# Editing a minibinder against a hemerythrin-like protein

The target is a hemerythrin-like domain-containing protein from Aurantimonadaceae.

Target sequence: MTFQPGSPSPAEAAPQPETEAEAGAAVIVLRPETSPPVPPRTTSETTREPRQSGVAGELLRQLEVQRRLCTALEAIADALPDNLDTQHTLHVARLIGPTIRRAHAFEEQTVFPLLKAHFAARPELTTTLERLHFEHWEDESFAEELAEKLVDAVMRVATRRRDARPKARPAARFAAIGPAHAPSADGSRAQSDPLAEALGYMLRGFFEGLRRHIAFEEEHLVPLLATAGQGRVTP

Starting minibinder: DFARFLRNSDQDEIAAVLGGMPPSEIVEALRDPEIYRLFREWLRDYFAHNPDDREDQERFREVLRQYRLYRYRA

The two are predicted to dock like this:
Amino acid sequence: MTFQPGSPSPAEAAPQPETEAEAGAAVIVLRPETSPPVPPRTTSETTREPRQSGVAGELLRQLEVQRRLCTALEAIADALPDNLDTQHTLHVARLIGPTIRRAHAFEEQTVFPLLKAHFAARPELTTTLERLHFEHWEDESFAEELAEKLVDAVMRVATRRRDARPKARPAARFAAIGPAHAPSADGSRAQSDPLAEALGYMLRGFFEGLRRHIAFEEEHLVPLLATAGQGRVTP
Amino acid sequence: DFARFLRNSDQDEIAAVLGGMPPSEIVEALRDPEIYRLFREWLRDYFAHNPDDREDQERFREVLRQYRLYRYRA
Repeated sequence: MTFQPGSPSPAEAAPQPETEAEAGAAVIVLRPETSPPVPPRTTSETTREPRQSGVAGELLRQLEVQRRLCTALEAIADALPDNLDTQHTLHVARLIGPTIRRAHAFEEQTVFPLLKAHFAARPELTTTLERLHFEHWEDESFAEELAEKLVDAVMRVATRRRDARPKARPAARFAAIGPAHAPSADGSRAQSDPLAEALGYMLRGFFEGLRRHIAFEEEHLVPLLATAGQGRVTP
Repeated sequence: DFARFLRNSDQDEIAAVLGGMPPSEIVEALRDPEIYRLFREWLRDYFAHNPDDREDQERFREVLRQYRLYRYRA
């Protein structure tokens, strides 16, 4: 799973899926019943396809990448403690920080200055952008810590799986075909893994906050960028 | 109490008091959700007015890091 999103934030609802690839593939299969028909072209195409170029389009793409990261993190949390895919989890862990930093850099260097310049007479916008900037600062630290905890968890799981496998020599290799095909990998471990429980809460704190953050930006910043891109004069 | 202090003091007074506290004492106070909310609101406003204070930014990043280690402890 290749995720490159993520601005953790305490304050948003989940946004829409990605515009093209995954909105098309998996979500389209889901969509036949809940998605409005992707719209007739007469509806002004609320999917923003005609307006996905430019700054608003790039912001939407970054938000969708972050939504995919949230889905991956949720799947990892759901797999704890016993069903962790260690290789995939390491891959995701390495991507959390870079994904959100890329989105934050674009927002801080391009989106926020553009909005400040175009809507300079609106002090509530300045306050909002300051809040989003603070959330970026918080979330980059949180992402770093979360990545470290995920790596630690992978190492603990890998060690336990290695120690649980018999070091049996060749004879055990012959017999391992037969025995107790039911040697559970570690049945007792599933009952008391407080570190995995703590990590699950941490994952959910992060991706629930990030979902709120990116939903806020999609709801409130994307329309302002579309307005600014149209060259409207604002007081 | 600490919540009242955060609500009623000006930003520079809060910065001076928190700057003199060990991070562990701040984190202990943050265990109260209302104090945590007030602290975050203050910190956001403080950084908006003091954007170049990297030493304070790193100091309070460490406070939040320790808070998360506490908060997500099983």

Every structure and every effect on binding described here came from computation, not from experiment.

## Round 1

With A48D, L64A and R73E, the modelled interface deteriorated sharply. No reliable pose emerged. In the starting design, binder A48 lay against target E130, L64 covered target W137, and R73 grazed target A198. Aspartate beside a glutamate may have been repelled, and alanine would cover less of the tryptophan, but neither effect was isolated. The starting design remained the incumbent.

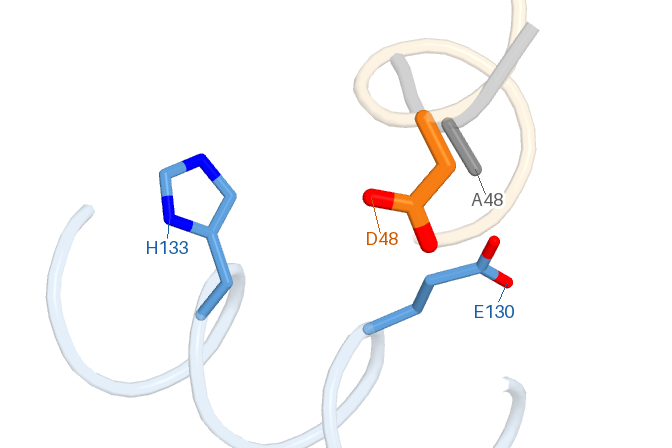
A48D near target E130 and H133, with the variant laid onto the earlier pose (old side chain gray, new one orange, target residues blue). Only one of the repeated predictions is pictured each time, with dashes for its possible hydrogen bonds; a bond that most other predictions lack is treated as absent in the text.

## Round 2

F47Q and R68Q together were predicted to weaken binding greatly, and were dropped. The variant could not be placed with confidence. Binder F47 had rested on target F134 and W137. Binder R68 had hydrogen-bonded to target S141 and the E138 backbone, leaned on F142 and formed a salt bridge with E145. Glutamines plausibly sacrificed both hydrophobic packing and charge pairing.

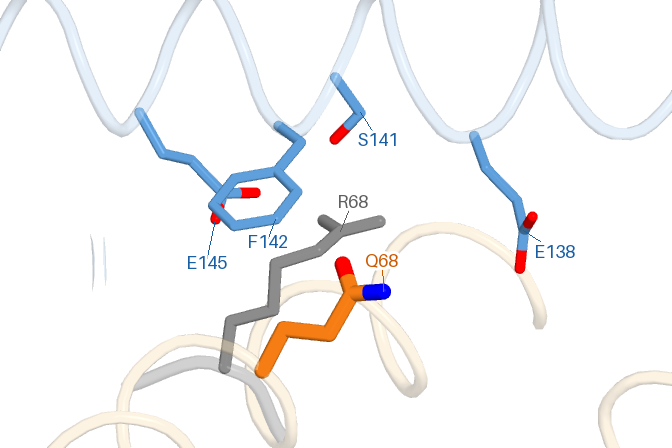
R68Q with target E138, S141, F142 and E145, the variant superimposed on the earlier pose.

## Round 3

Combining F47L with R61K gave a better predicted binder, which became the incumbent. Leucine, in the binder's fourth helix, kept the hydrophobic contact with target F134 and W137. Lysine, in the fifth, still lay against target W137 and S141. Elsewhere, binder Q57 gained a hydrogen bond to W137, while R68 lost its bond to the target E138 backbone. The smaller side chains may have fitted better around the tryptophan, though their contributions could not be separated.

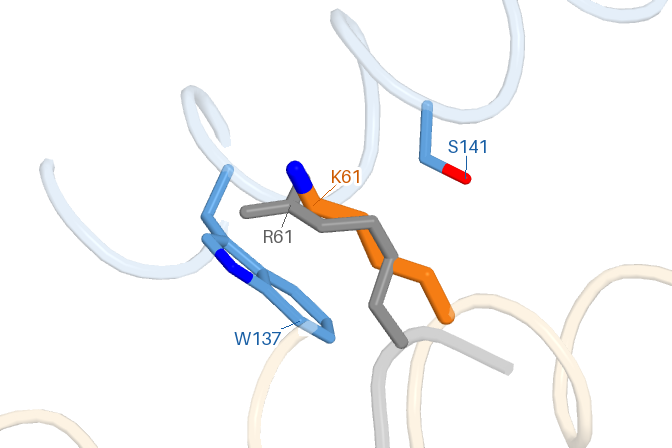
R61K beside target W137 and S141.

## Round 4

K61T and Y72S were expected to reduce affinity severely, so the incumbent stayed. The complex had no dependable model. Binder K61 had reached across target W137 and S141, and Y72 had nestled among target F142, Y201, M202 and G205. Short polar side chains probably could not fill either space.

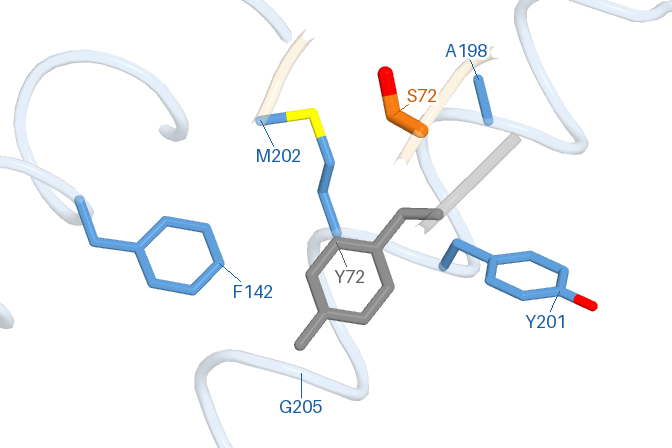
Y72S with target F142, A198, Y201, M202 and G205.

## Round 5

The variant carrying R68V and Y72F was a far poorer predicted binder and was discarded. Its position on the target was unresolved. Valine at binder position 68 could supply neither the hydrogen bond to target S141 nor the salt bridge to E145. Phenylalanine kept the ring at position 72, losing only the hydroxyl, but whether that alone was tolerable remained unknown.

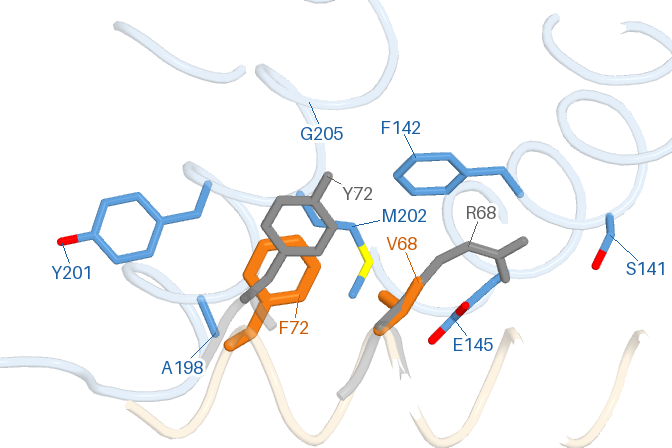
Y72F and R68V, overlaid on the earlier pose, with target S141, F142, E145, A198, Y201, M202 and G205.

## Round 6

After F60G, R68K and R73T, the modelled interface deteriorated badly, and none was kept. No convincing arrangement was found. Binder F60 had only brushed target W137, and R73 target A198 and Y201. Lysine preserved the charge of R68 but lacked its branched hydrogen-bonding group, while glycine may have loosened the fifth helix.

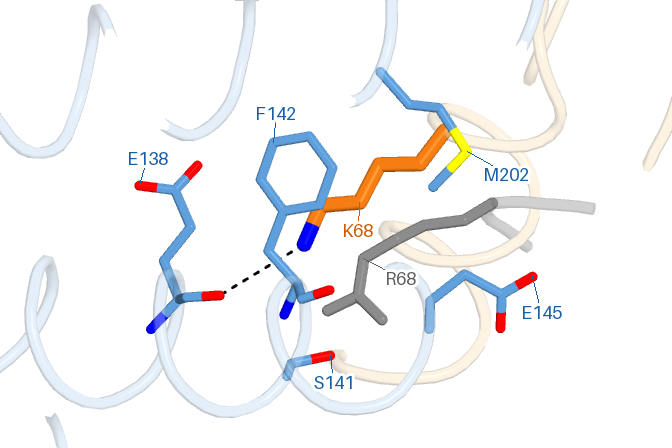
R68K among target E138, S141, F142, E145 and M202.

## Round 7

R65Y with L69H was predicted to weaken binding substantially, leaving the incumbent in place. Binder Y65 lay on target E145, as arginine had, and added a hydrogen bond to K149. Histidine lost leucine's faint contact with both, and binder A74 came away from target P194 and E197. The new bond evidently did not compensate, perhaps because the binder's tail was less well seated.

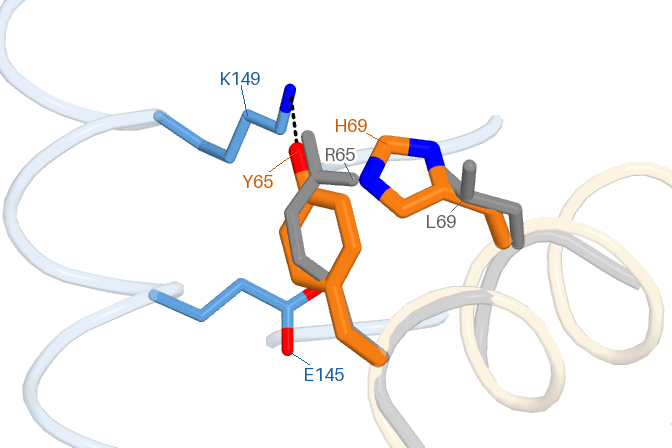
R65Y and L69H near target E145 and K149, with the old binder laid onto the new pose.

## Round 8

R44E and F60I made a much poorer predicted binder and were set aside. The pose shifted. Binder E44 retained contact with target R131 and F134 and hydrogen-bonded to the R131 backbone, while I60 and Q57 settled against target W137. However, binder A74 again left target P194 and E197. With these mixed gains and losses, the contacts did not explain so large a decline.

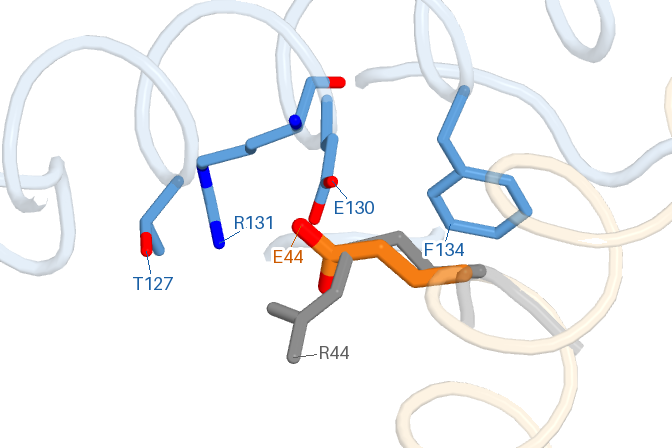
R44E with target T127, E130, R131 and F134, the old binder superimposed on the new pose.

## Round 9

The set L64V, L69H and Y72R was expected to reduce affinity greatly and went no further. No trustworthy pose was obtained. Valine shortened the binder side chain covering target W137, and histidine replaced a marginal contact with target E145 and K149. Arginine brought charge to the largely hydrophobic patch around target F142 and M202, where it was probably a poor match.

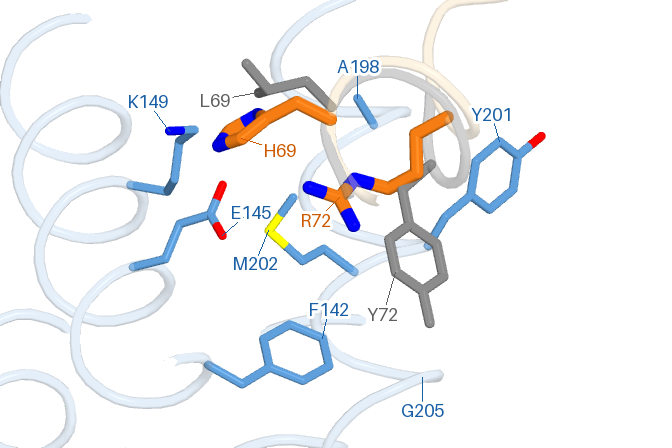
Y72R and L69H, placed on the earlier pose, with target F142, E145, K149, A198, Y201, M202 and G205.

## Round 10

With R44V, R65K and A74F, the modelled interface improved, and this variant became the incumbent. In a shifted pose, binder V44 held on to target R131 and F134 and also met E130, while K65 kept only a light touch on target E145.

The largest change in contacts came at the binder's tail. A74 had sat against target P194 and E197, whereas F74 spread over K149, L195, A198, L199 and M202. Covering this mostly nonpolar surface with a ring was a plausible source of the gain, although the edit was never tried alone.

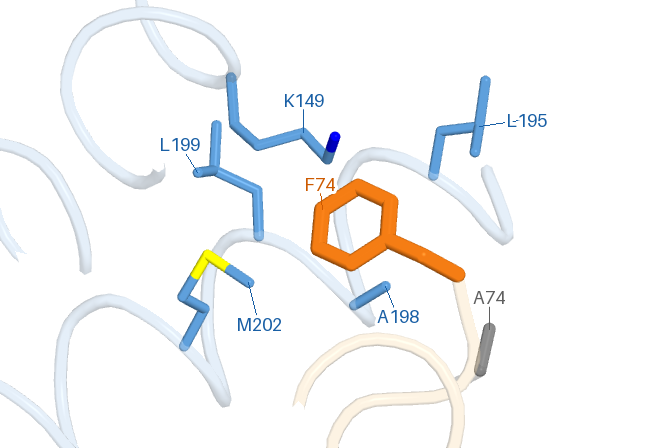
A74F with target K149, L195, A198, L199 and M202, the old binder laid onto the new pose.

## Round 11

P22T and R73G left predicted binding essentially unchanged and were not adopted. The pose moved, but binder loop position 22 had no lasting contact with the target either way, and glycine skimmed target A198 just as arginine had. Neither original side chain appeared to contribute much.

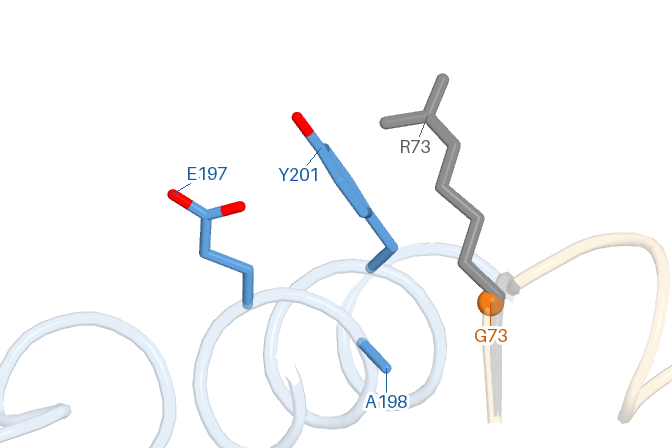
R73G near target E197, A198 and Y201.

## Round 12

R40L, A48R and L64P were predicted to weaken binding drastically, and the incumbent stood. The binder's placement became uncertain. Leucine could not reproduce the salt bridge from binder R40 to target E138. Arginine added bulk where A48 met target E130, and proline probably disrupted the helix where L64 had covered target W137.

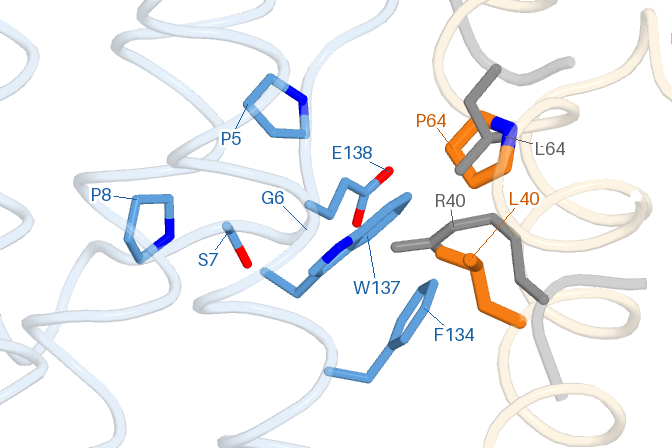
R40L and L64P with target P5, G6, S7, P8, F134, W137 and E138.

## Round 13

Introducing K65Y, R68Y and L69F produced a far poorer predicted binder, which was rejected. No credible binding geometry emerged. In the incumbent, binder R68 once more bonded to the target E138 backbone and still paired with E145, while K65 and L69 made only glancing contacts. The aromatic replacements removed positive charge near E145 and may also have crowded this stretch.

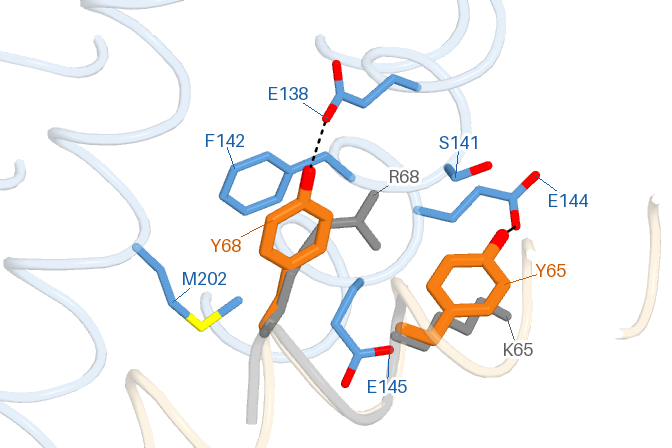
R68Y and K65Y with target E138, S141, F142, E144, E145 and M202.

## Round 14

The modelled interface held roughly level under R54K and L69E, so the incumbent was retained. Binder position 54 stayed clear of the target. In an altered pose, binder E69 formed a salt bridge with target K149 but also approached the negatively charged E145. Attraction and repulsion may have cancelled.

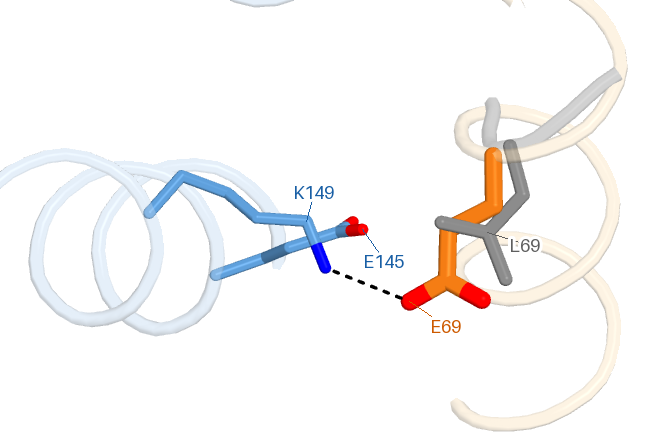
L69E beside target E145 and K149.

## Round 15

R40K, Y72Q and F74D were expected to reduce affinity markedly and were not carried forward. The pose changed, though binder K40 preserved the contact with target F134 and the salt bridge to E138. Binder Q72 touched target A198 and M202 but gave up tyrosine's contacts with P10, F142, Y201 and G205. Binder D74 had no persistent partner. Losing the packing of both rings was the likeliest explanation.

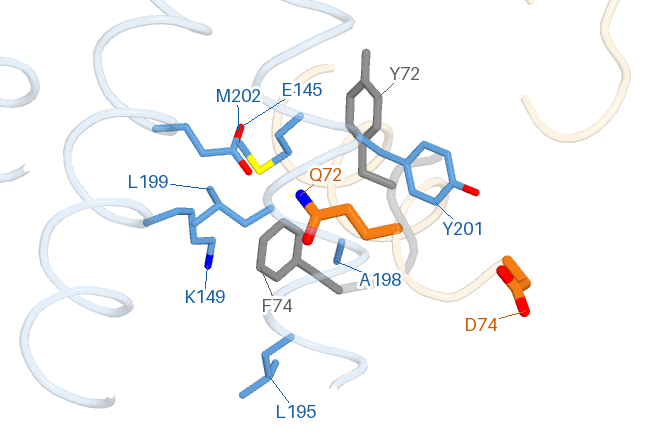
Y72Q and F74D with target E145, K149, L195, A198, L199, Y201 and M202.

## Round 16

V44A, R59K and K61R yielded a comparable predicted binder, which did not displace the incumbent. Binder A44 kept target F134 but no longer reached E130 or R131, suggesting that those contacts were dispensable. Position 59 remained off the interface, and arginine at 61 lay on target W137 and S141 much as lysine had.

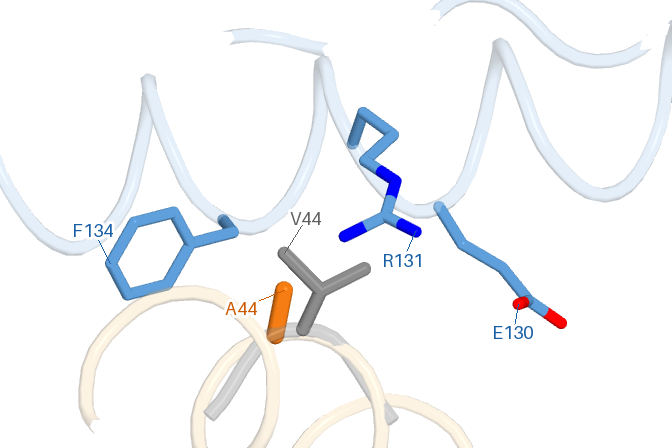
V44A near target E130, R131 and F134.

## Round 17

R59H with R73G was expected to have little effect on affinity, and neither was kept. Despite a shift in pose, binder H59 stayed away from the target and G73 still grazed target A198. As in round 11, the arginine at 73 seemed expendable.

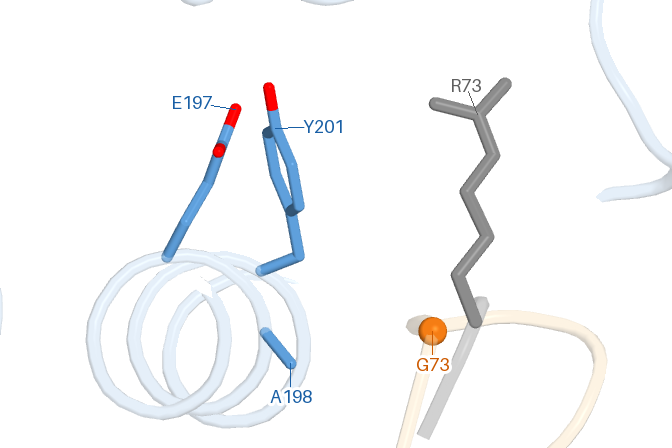
R73G alongside target E197, A198 and Y201.

## Round 18

Under A48V, L64I and F74M, the modelled interface deteriorated considerably, and the incumbent remained. Binder V48 still met target E130 and I64 still met W137, but the pose moved. Binder M74 kept target K149, A198 and M202 while losing L195 and L199. Binder L47 also lost its packing on W137, Q57 its hydrogen bond to W137, and K61 its contact with S141. These hydrophobic swaps apparently disturbed the fit at both ends of the interface.

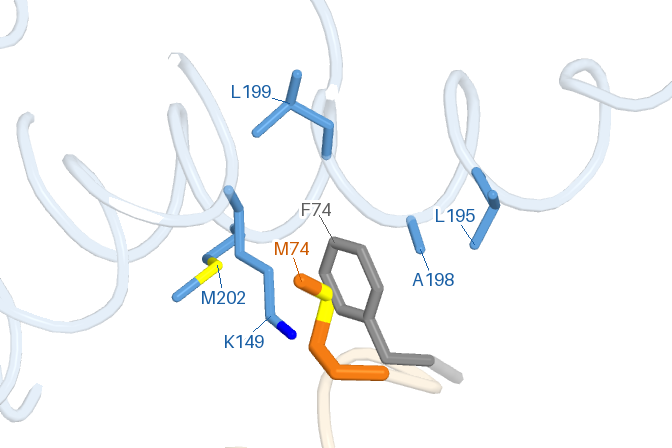
F74M with target K149, L195, A198, L199 and M202.

## The final design and what the target wants

The best design came from round 10 and carried R44V, F47L, R61K, R65K and A74F. It was a far better predicted binder than the start, with a confidently modelled interface.

Final minibinder: DFARFLRNSDQDEIAAVLGGMPPSEIVEALRDPEIYRLFREWLVDYLAHNPDDREDQERFKEVLKQYRLYRYRF

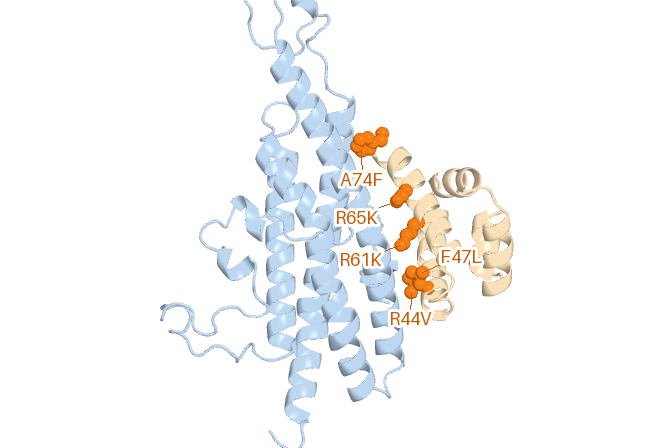
The final complex, with the target pale blue, the binder pale orange and side chains that differ from the start as orange spheres.

The predictions favored close packing around target F134 and W137. Binder L43, L47, F60 and L64 supplied nonpolar cover, joined by a hydrogen bond from Q57 and a long lysine or arginine at 61. Valine or alanine served at 44. At the other end, they favored aromatic rings: binder Y72 against target F142, Y201 and M202, and F74 on the patch around L195, A198 and L199.

They also favored positive binder side chains facing the target's glutamates, with R40 paired to E138 and R68 to E145. Every variant that replaced R68, A48, L64 or Y72 fared much worse, though always with other edits present. Binder positions 22, 54, 59 and 73 accepted some substitutions without gain.

On this computed evidence, a design should avoid trading the rings at 72 and 74 for polar or charged side chains, placing glycine or proline within the fifth helix, or relying on an added polar bond while existing packing is lost.